# A nanobody against an HK97 gp10 family phage protein

The target is an HK97 gp10 family phage protein from Foxunavirus, possibly a single domain of it: MELKQATPEELDKISMRQIAIDAFHMVVAERQRQIETGRTPQRDALYHMGELGRAAASYAAPKGFRRVGPDNVTPLIWPWGPGTFKSEPQTVDGRLGELAKAGALVLAEMERLLLTKS

The binder starts as this 118-residue nanobody: QVQLVESGGGLVQAGGSLRLSCAASGSISGLTSMGWYRQAPGKQRDFLAVISIDGSTAYADSVKGRFTISRDNAKNTAYLQMNSLKVEDTAVYYCAAVSTSSPDDLYWGQGTQVTVSS

Computed backbone of the complex, before any changes:
Amino acid sequence: MELKQATPEELDKISMRQIAIDAFHMVVAERQRQIETGRTPQRDALYHMGELGRAAASYAAPKGFRRVGPDNVTPLIWPWGPGTFKSEPQTVDGRLGELAKAGALVLAEMERLLLTKS
Amino acid sequence: QVQLVESGGGLVQAGGSLRLSCAASGSISGLTSMGWYRQAPGKQRDFLAVISIDGSTAYADSVKGRFTISRDNAKNTAYLQMNSLKVEDTAVYYCAAVSTSSPDDLYWGQGTQVTVSS
Repeated sequence: MELKQATPEELDKISMRQIAIDAFHMVVAERQRQIETGRTPQRDALYHMGELGRAAASYAAPKGFRRVGPDNVTPLIWPWGPGTFKSEPQTVDGRLGELAKAGALVLAEMERLLLTKS
Repeated sequence: QVQLVESGGGLVQAGGSLRLSCAASGSISGLTSMGWYRQAPGKQRDFLAVISIDGSTAYADSVKGRFTISRDNAKNTAYLQMNSLKVEDTAVYYCAAVSTSSPDDLYWGQGTQVTVSS
């Protein structure tokens, strides 16, 4: 009995699943890092002015589409002081880092809402 | 650089009421939300209620209908009115606050003991 080689279509499907898994893991890893540094849903419950969602939006927008304040870096929607926004180079790796933060901040806001839902 | 001082704790019979106060001082111009947490012996510190500078509030399910958070912005003070107290409400109660300065800025008070006797 011969071992069957994967078809080109089967290899494409495996590759697409791995890309999706890698993206998911980048977001989860960033969320885990936030939790390990104390950013738990219990502590985030105080961010009742939309801070987490505003921060997620700040990172999700690529640099060229950010309306920024006087430092030419920090988005106007960013909820905290200048110097706390961690802009990355707009390379593939830099954007993946920013998008992992955006995804993790969406997760944090969802966790905060689930904590306080009736 | 923000100091939070709780007061109003004590011993109370089940069914009774207490009002906690949390006065904020120091570099308070950036404070947005103030909240209350509690920690019973051997348990984690649990979120109870939050009030934002615009007056919006949220509550944990365990205290909805019995506890009311309020705030006097002129005095930079948050209050927790606790009614229909139960023995399981016995804990150290902590005030907390966040500011617009940094996402890492979470301020805690020293805690005030509340003991509910049957």

Residues are numbered sequentially along each chain, not by an antibody scheme. All structures and effects on binding are computed, not measured.

The site centres on target L46, at the end of a helix, and the following loop residues Y47, H48 and M49. Binder Y37, V50 and V98 surround the leucine, while binder S33 hydrogen-bonds to its backbone. Binder CDR3 reaches a second target loop at W80 and G81, and the framework hydrogen-bonds to target Q42.

## M34W/V50F

The mutant M34W/V50F ranks far worse than the starting design. V50 in CDR2 originally rests against target L46 and H48, and M34 in CDR1 grazes the same leucine. With both aromatic rings present, no reliable complex is predicted. Crowding is plausible, though neither edit can be singled out.

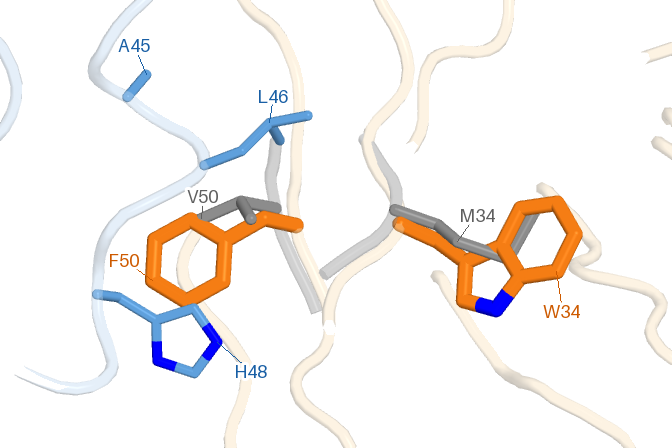
M34W/V50F near target A45, L46 and H48, with old side chains gray, new ones orange and target residues blue. Each close-up shows one of several predicted models, with close polar atoms joined by dashes; the description keeps to bonds found in a majority of the models.

## T32V/S33T

In CDR1, T32V/S33T ranks worse than the start. Valine loses the faint contact of T32 with target M49 and E51. Threonine 33 lies against target L46 but lacks the serine's hydrogen bond to it, an exchange that may contribute to the decline.

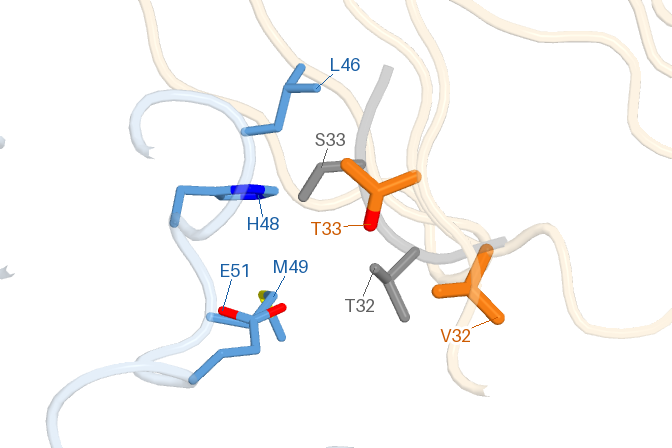
T32V/S33T beside target L46, H48, M49 and E51.

## A97L/S102V

Two CDR3 edits, A97L/S102V, give a mutant that ranks far worse. A97 only brushes target L46, as S102 does target Y47, W80 and T84. Their larger, hydrophobic replacements yield no dependable binding geometry, so no new contacts can be assessed.

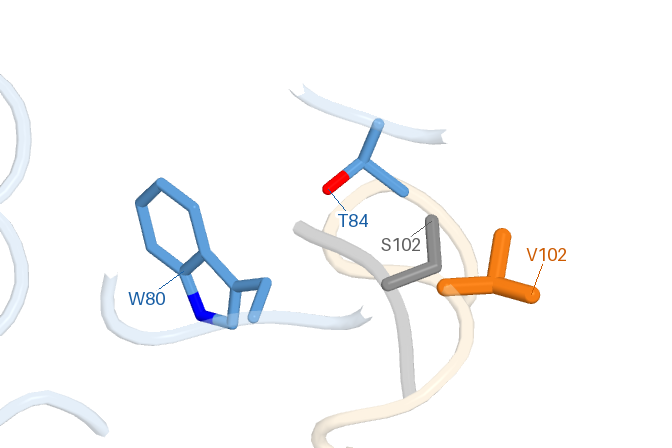
S102V near target W80 and T84.

## S102T

On its own, S102T ranks worse than the start. The residue's light contacts shift from target Y47, W80 and T84 to G81 and P82. Threonine keeps the hydroxyl but branches next to the backbone, which may alter how CDR3 sits.

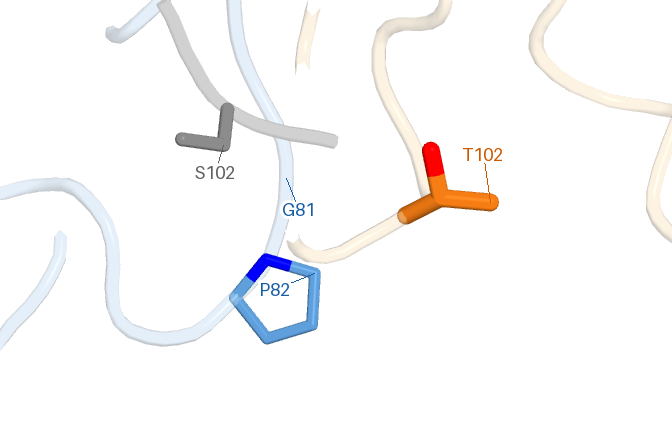
S102T with target G81 and P82, the old binder overlaid on the new pose.

## S56Q/S102L

The pair S56Q/S102L ranks worse. CDR2 position 56 still skims target H48, and leucine 102 scarcely reaches target G81. Binder D105 gains a salt bridge to target R39, but binder S33 and P103 lose their hydrogen bonds to target L46 and Y47. These central bonds may matter more than the polar contacts gained elsewhere.

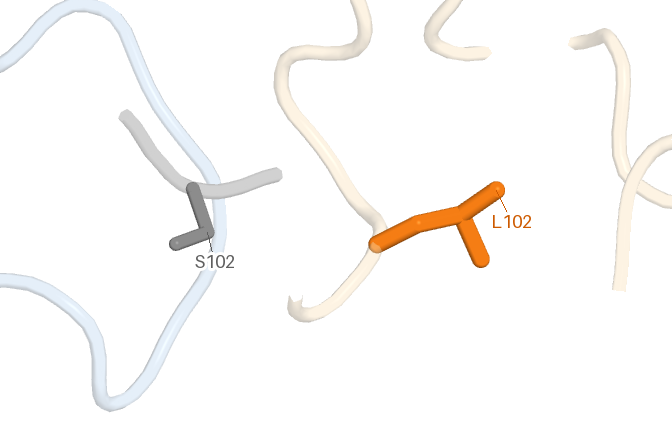
S102L, with the old binder overlaid on the new pose.

## I53M/V98R

With I53M/V98R, the design ranks worse. Methionine 53 in CDR2 gives up the isoleucine's contact with target M49. Arginine 98 in CDR3 keeps the valine's packing against target L46 and Y47 and adds hydrogen bonds to Y47 and the R43 backbone. It also brings positive charge close to that target arginine, and repulsion may outweigh the new bonds.

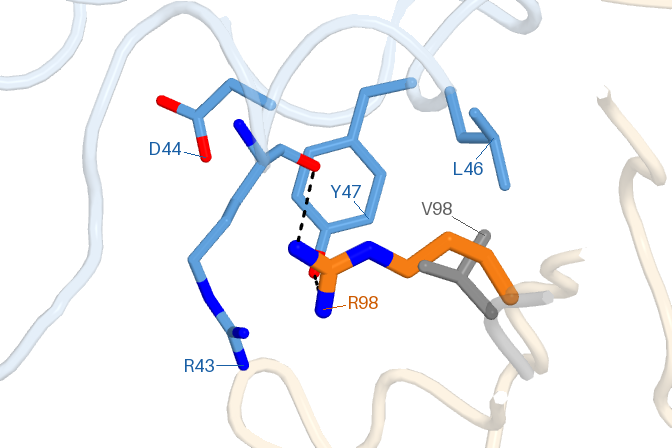
V98R among target R43, D44, L46 and Y47.

## S99T

The mutant S99T ranks better and replaces the start as the running best. Serine and threonine at this CDR3 position both merely graze target W80. Elsewhere, binder A96 settles against target L46, and binder D54 takes over from I53 against target M49. The added methyl may subtly shape the loop, but its own contacts do not explain the gain.

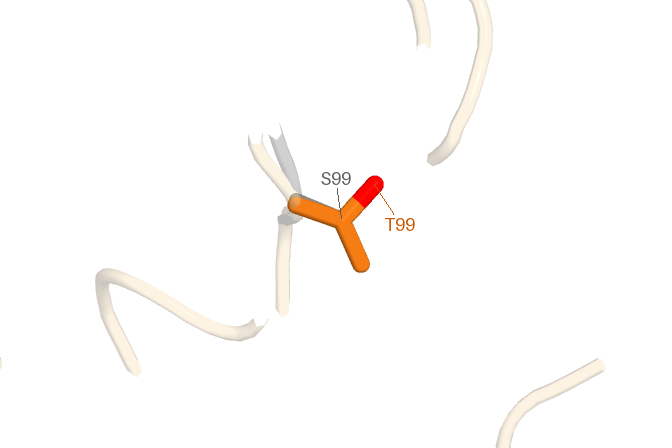
The S99T edit in close-up.

## S33Y/S102V

Against the new running best, S33Y/S102V ranks far worse. The edits replace the serine bonded to target L46 and the one near target W80, and no convincing complex emerges. Tyrosine may be too large for position 33, but S102V also appears in an earlier steep decline, so the cause is unresolved.

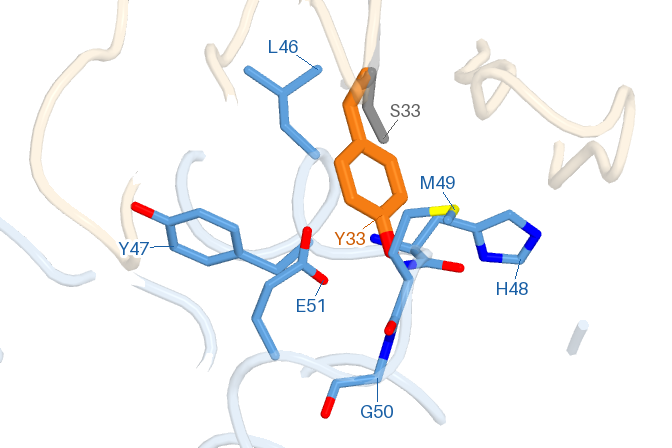
S33Y placed on the earlier design's pose, beside target L46 through E51.

## S52Q/D54N/S56D/T99S

The combination S52Q/D54N/S56D/T99S ranks far worse. In the running best, CDR2 residues S52 and D54 lie against target M49, with S56 just touching target H48. The mutant alters size or charge at all three, undoes the favorable S99T, and cannot be placed reliably on the target. These effects cannot be separated.

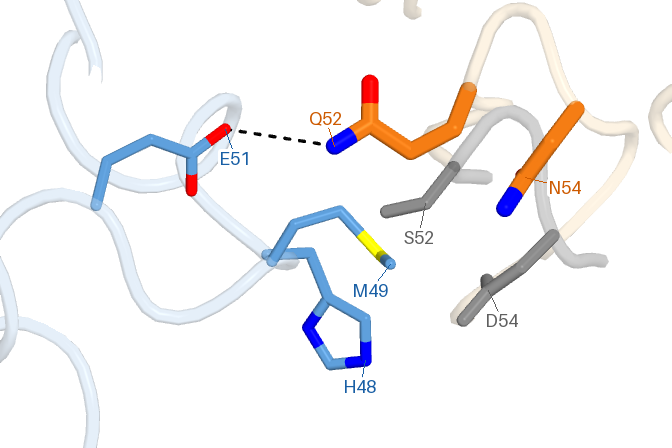
S52Q/D54N near target H48, M49 and E51.

## A58F/A96Q/A97L/P103T

Introducing A58F/A96Q/A97L/P103T makes the design rank far worse. Beforehand, A58 in CDR2 borders target H48 and T116, and A96 and A97 in CDR3 adjoin target L46. Binder P103 lies against target W80 and T84. Enlarging three alanines while removing a rigid proline could disturb both fit and loop shape, but there is no trustworthy pose to confirm this.

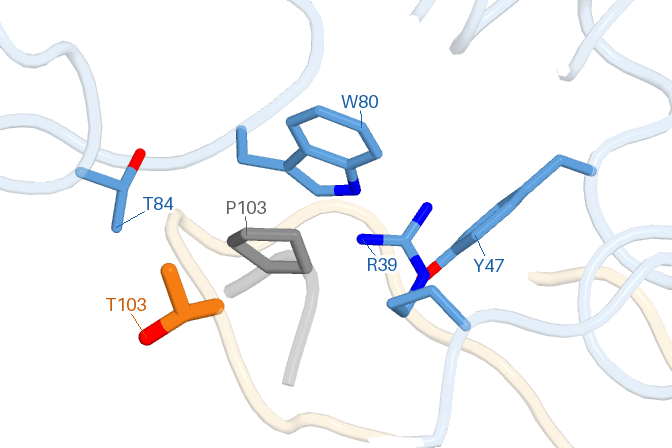
P103T placed on the earlier design's pose, with target R39, Y47, W80 and T84.

## S101A

The mutant S101A ranks about level with the running best and is not kept. This CDR3 residue hydrogen-bonds to target G81 backbone to backbone, and alanine preserves the bond. The serine hydroxyl appears dispensable.

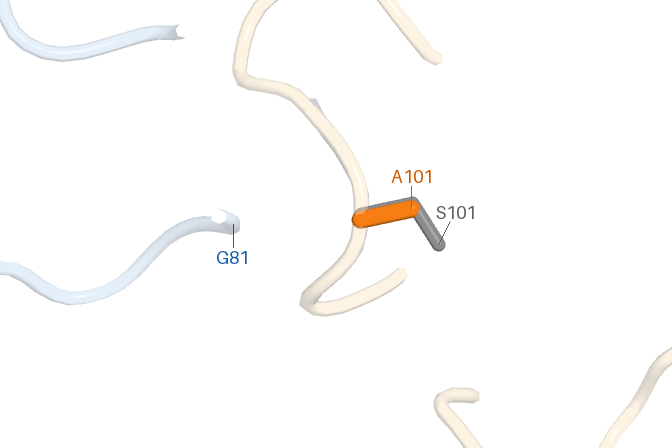
S101A beside target G81.

## S33T/A58L

Together, S33T/A58L rank worse. This time threonine 33 keeps the hydrogen bond to target L46 while also packing against it. Leucine 58 presses on target H48 and T116, which alanine hardly reaches. The added contact brings no predicted benefit, and the contacts alone do not explain the loss.

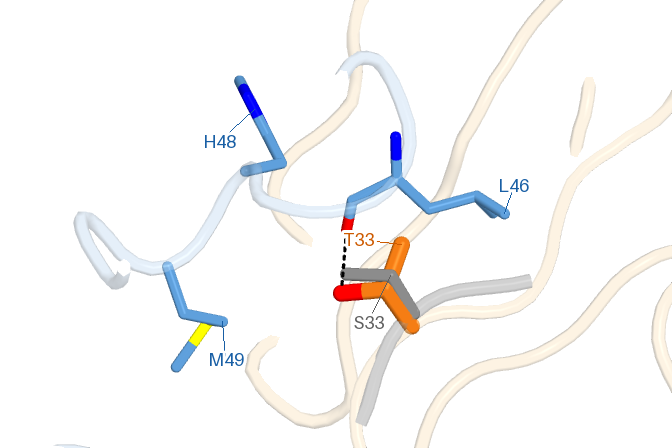
S33T near target L46, H48 and M49.

## S56Q/P103F

The mutant S56Q/P103F ranks far worse. Position 56 stays in marginal contact with target H48. Phenylalanine 103 retains the packing against target W80 and T84 and extends to R39, but the proline's backbone hydrogen bond to target Y47 disappears. Proline may hold CDR3 in the shape that bond needs, although the edit is not tested alone.

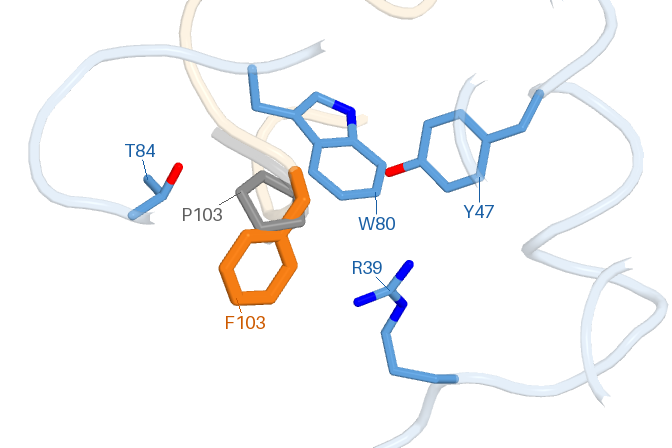
P103F among target R39, Y47, W80 and T84.

## S33N

S33N leaves the ranking essentially unchanged, and the running best stands. The asparagine, whose amide can both donate and accept hydrogen bonds, keeps the bond to target L46 and adds one to target E51. Nearby, binder S56 takes over contacts with target H48 and M49 from binder T57 and D54. Gains and losses apparently balance.

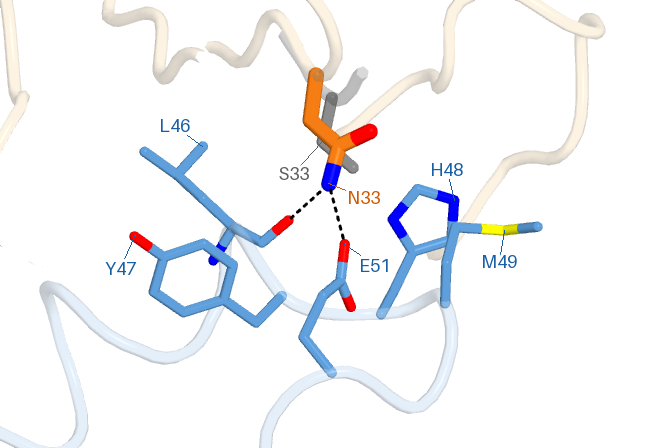
S33N with target L46, Y47, H48, M49 and E51.

## A58W

The single edit A58W ranks worse. Where alanine makes little contact, tryptophan covers target H48, L113 and T116 and hydrogen-bonds to the last. However, binder A96 loses its packing against target L46. Bulk at this edge may unsettle the centre, a reading consistent with the mutants carrying leucine or phenylalanine here.

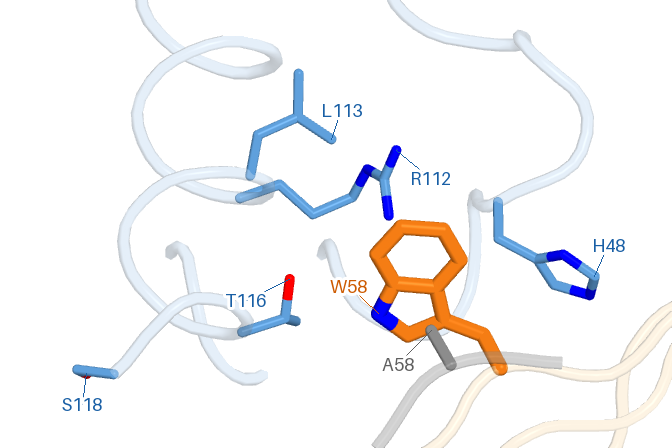
A58W near target H48, R112, L113, T116 and S118.

## T32S/G55L/S101A/S102D

The mutant T32S/G55L/S101A/S102D ranks about the same and is set aside. Serine 32 and leucine 55 make no lasting target contact, and alanine 101 keeps the backbone bond to target G81. Aspartate 102 lies more firmly against target T84 than serine does, perhaps offsetting packing lost by binder F47 and A96.

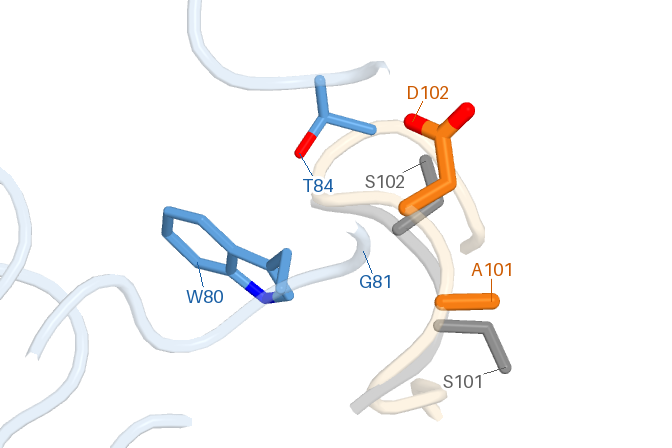
S101A/S102D beside target W80, G81 and T84.

## S33N/L106F

With S33N/L106F the design ranks better, and both edits join S99T in the running best. Asparagine 33 again links target L46 and E51. In CDR3, leucine 106 meets target R43, whereas the broader phenylalanine ring spans R43 and L46. Since S33N alone is neutral, the gain points to L106F, at least alongside asparagine, probably through fuller burial of the target leucine.

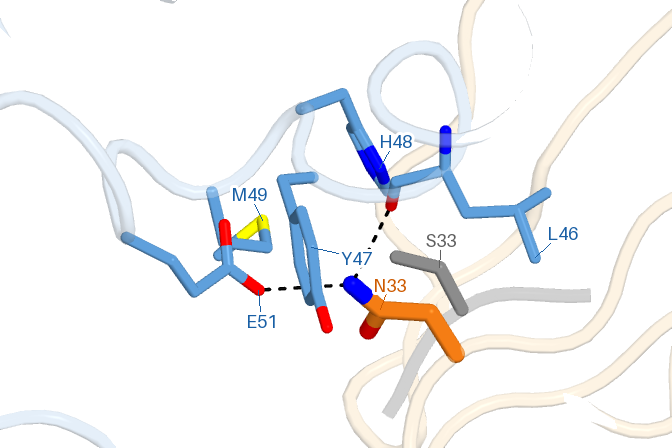
S33N beside target L46, Y47, H48, M49 and E51.

## I53K/D54S/S56T/S101A

Adding I53K/D54S/S56T/S101A gives a mutant that ranks better, and all four edits are kept. Their own contacts hardly change: position 53 stays free, 54 brushes target M49, and 101 bonds to target G81. Threonine 56 preserves the backbone bond to target H48 and the packing against M49.

Elsewhere, binder N33 gains packing against target H48, and framework R45 gains a backbone hydrogen bond to target Q42. A small reseating or the more positive CDR2 may help, but no single edit can be credited.

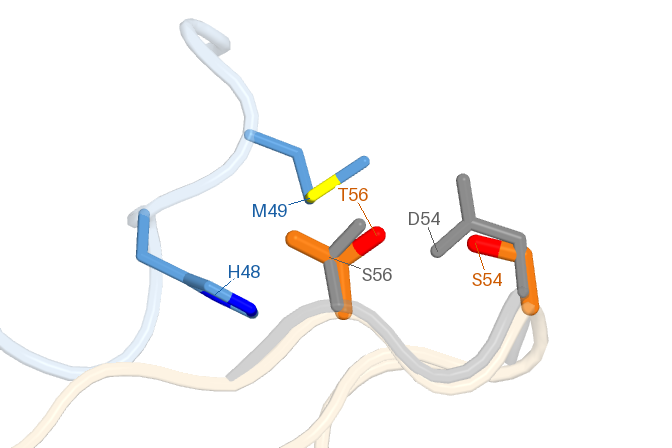
D54S/S56T near target H48 and M49.

## The resulting design

The overall best carries S33N/I53K/D54S/S56T/S99T/S101A/L106F and ranks far better than the start. Its confidently predicted interface also includes a salt bridge from binder D104 to target R39.

Its sequence is: QVQLVESGGGLVQAGGSLRLSCAASGSISGLTNMGWYRQAPGKQRDFLAVISKSGTTAYADSVKGRFTISRDNAKNTAYLQMNSLKVEDTAVYYCAAVTTASPDDFYWGQGTQVTVSS

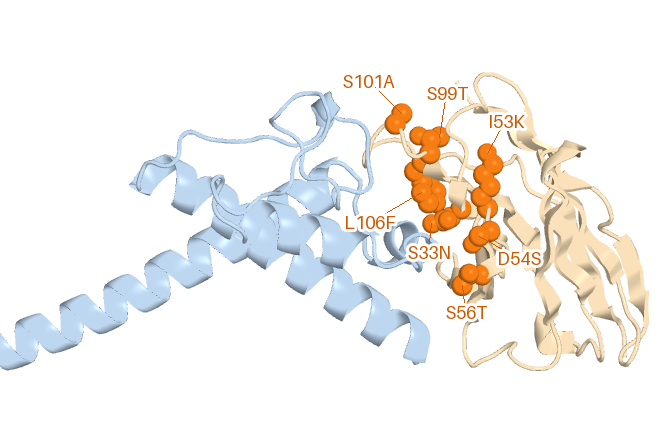
The final complex, with the target pale blue, the binder pale orange and side chains that differ from the start as orange spheres.

## What this target wants from a binder

The predictions favor a hydrophobic enclosure for target L46, with aromatic binder residues at 37 and 106 and compact valines at 50 and 98. Along the adjoining target loop, they favor modest side chains on the binder: serine or asparagine at 33 for hydrogen bonding, serine at 52, serine or threonine at 56, and alanine at 58.

In CDR3, the preferred design has threonine at 99, proline at 103 against target W80, and backbone bonds from 100 and 101 to target G81. Alanine serves as well as serine at 101.

The clearest edits to avoid are A58W and S102T, each unfavorable alone. Combined edits also caution against positive charge at binder 98 near target R43, replacing P103, and large side chains at binder 33, 50 or 97. Extra contact often fails to improve predicted binding, and appears most useful when it adds cover to target L46 while leaving the hydrogen bonds along the adjoining loop intact.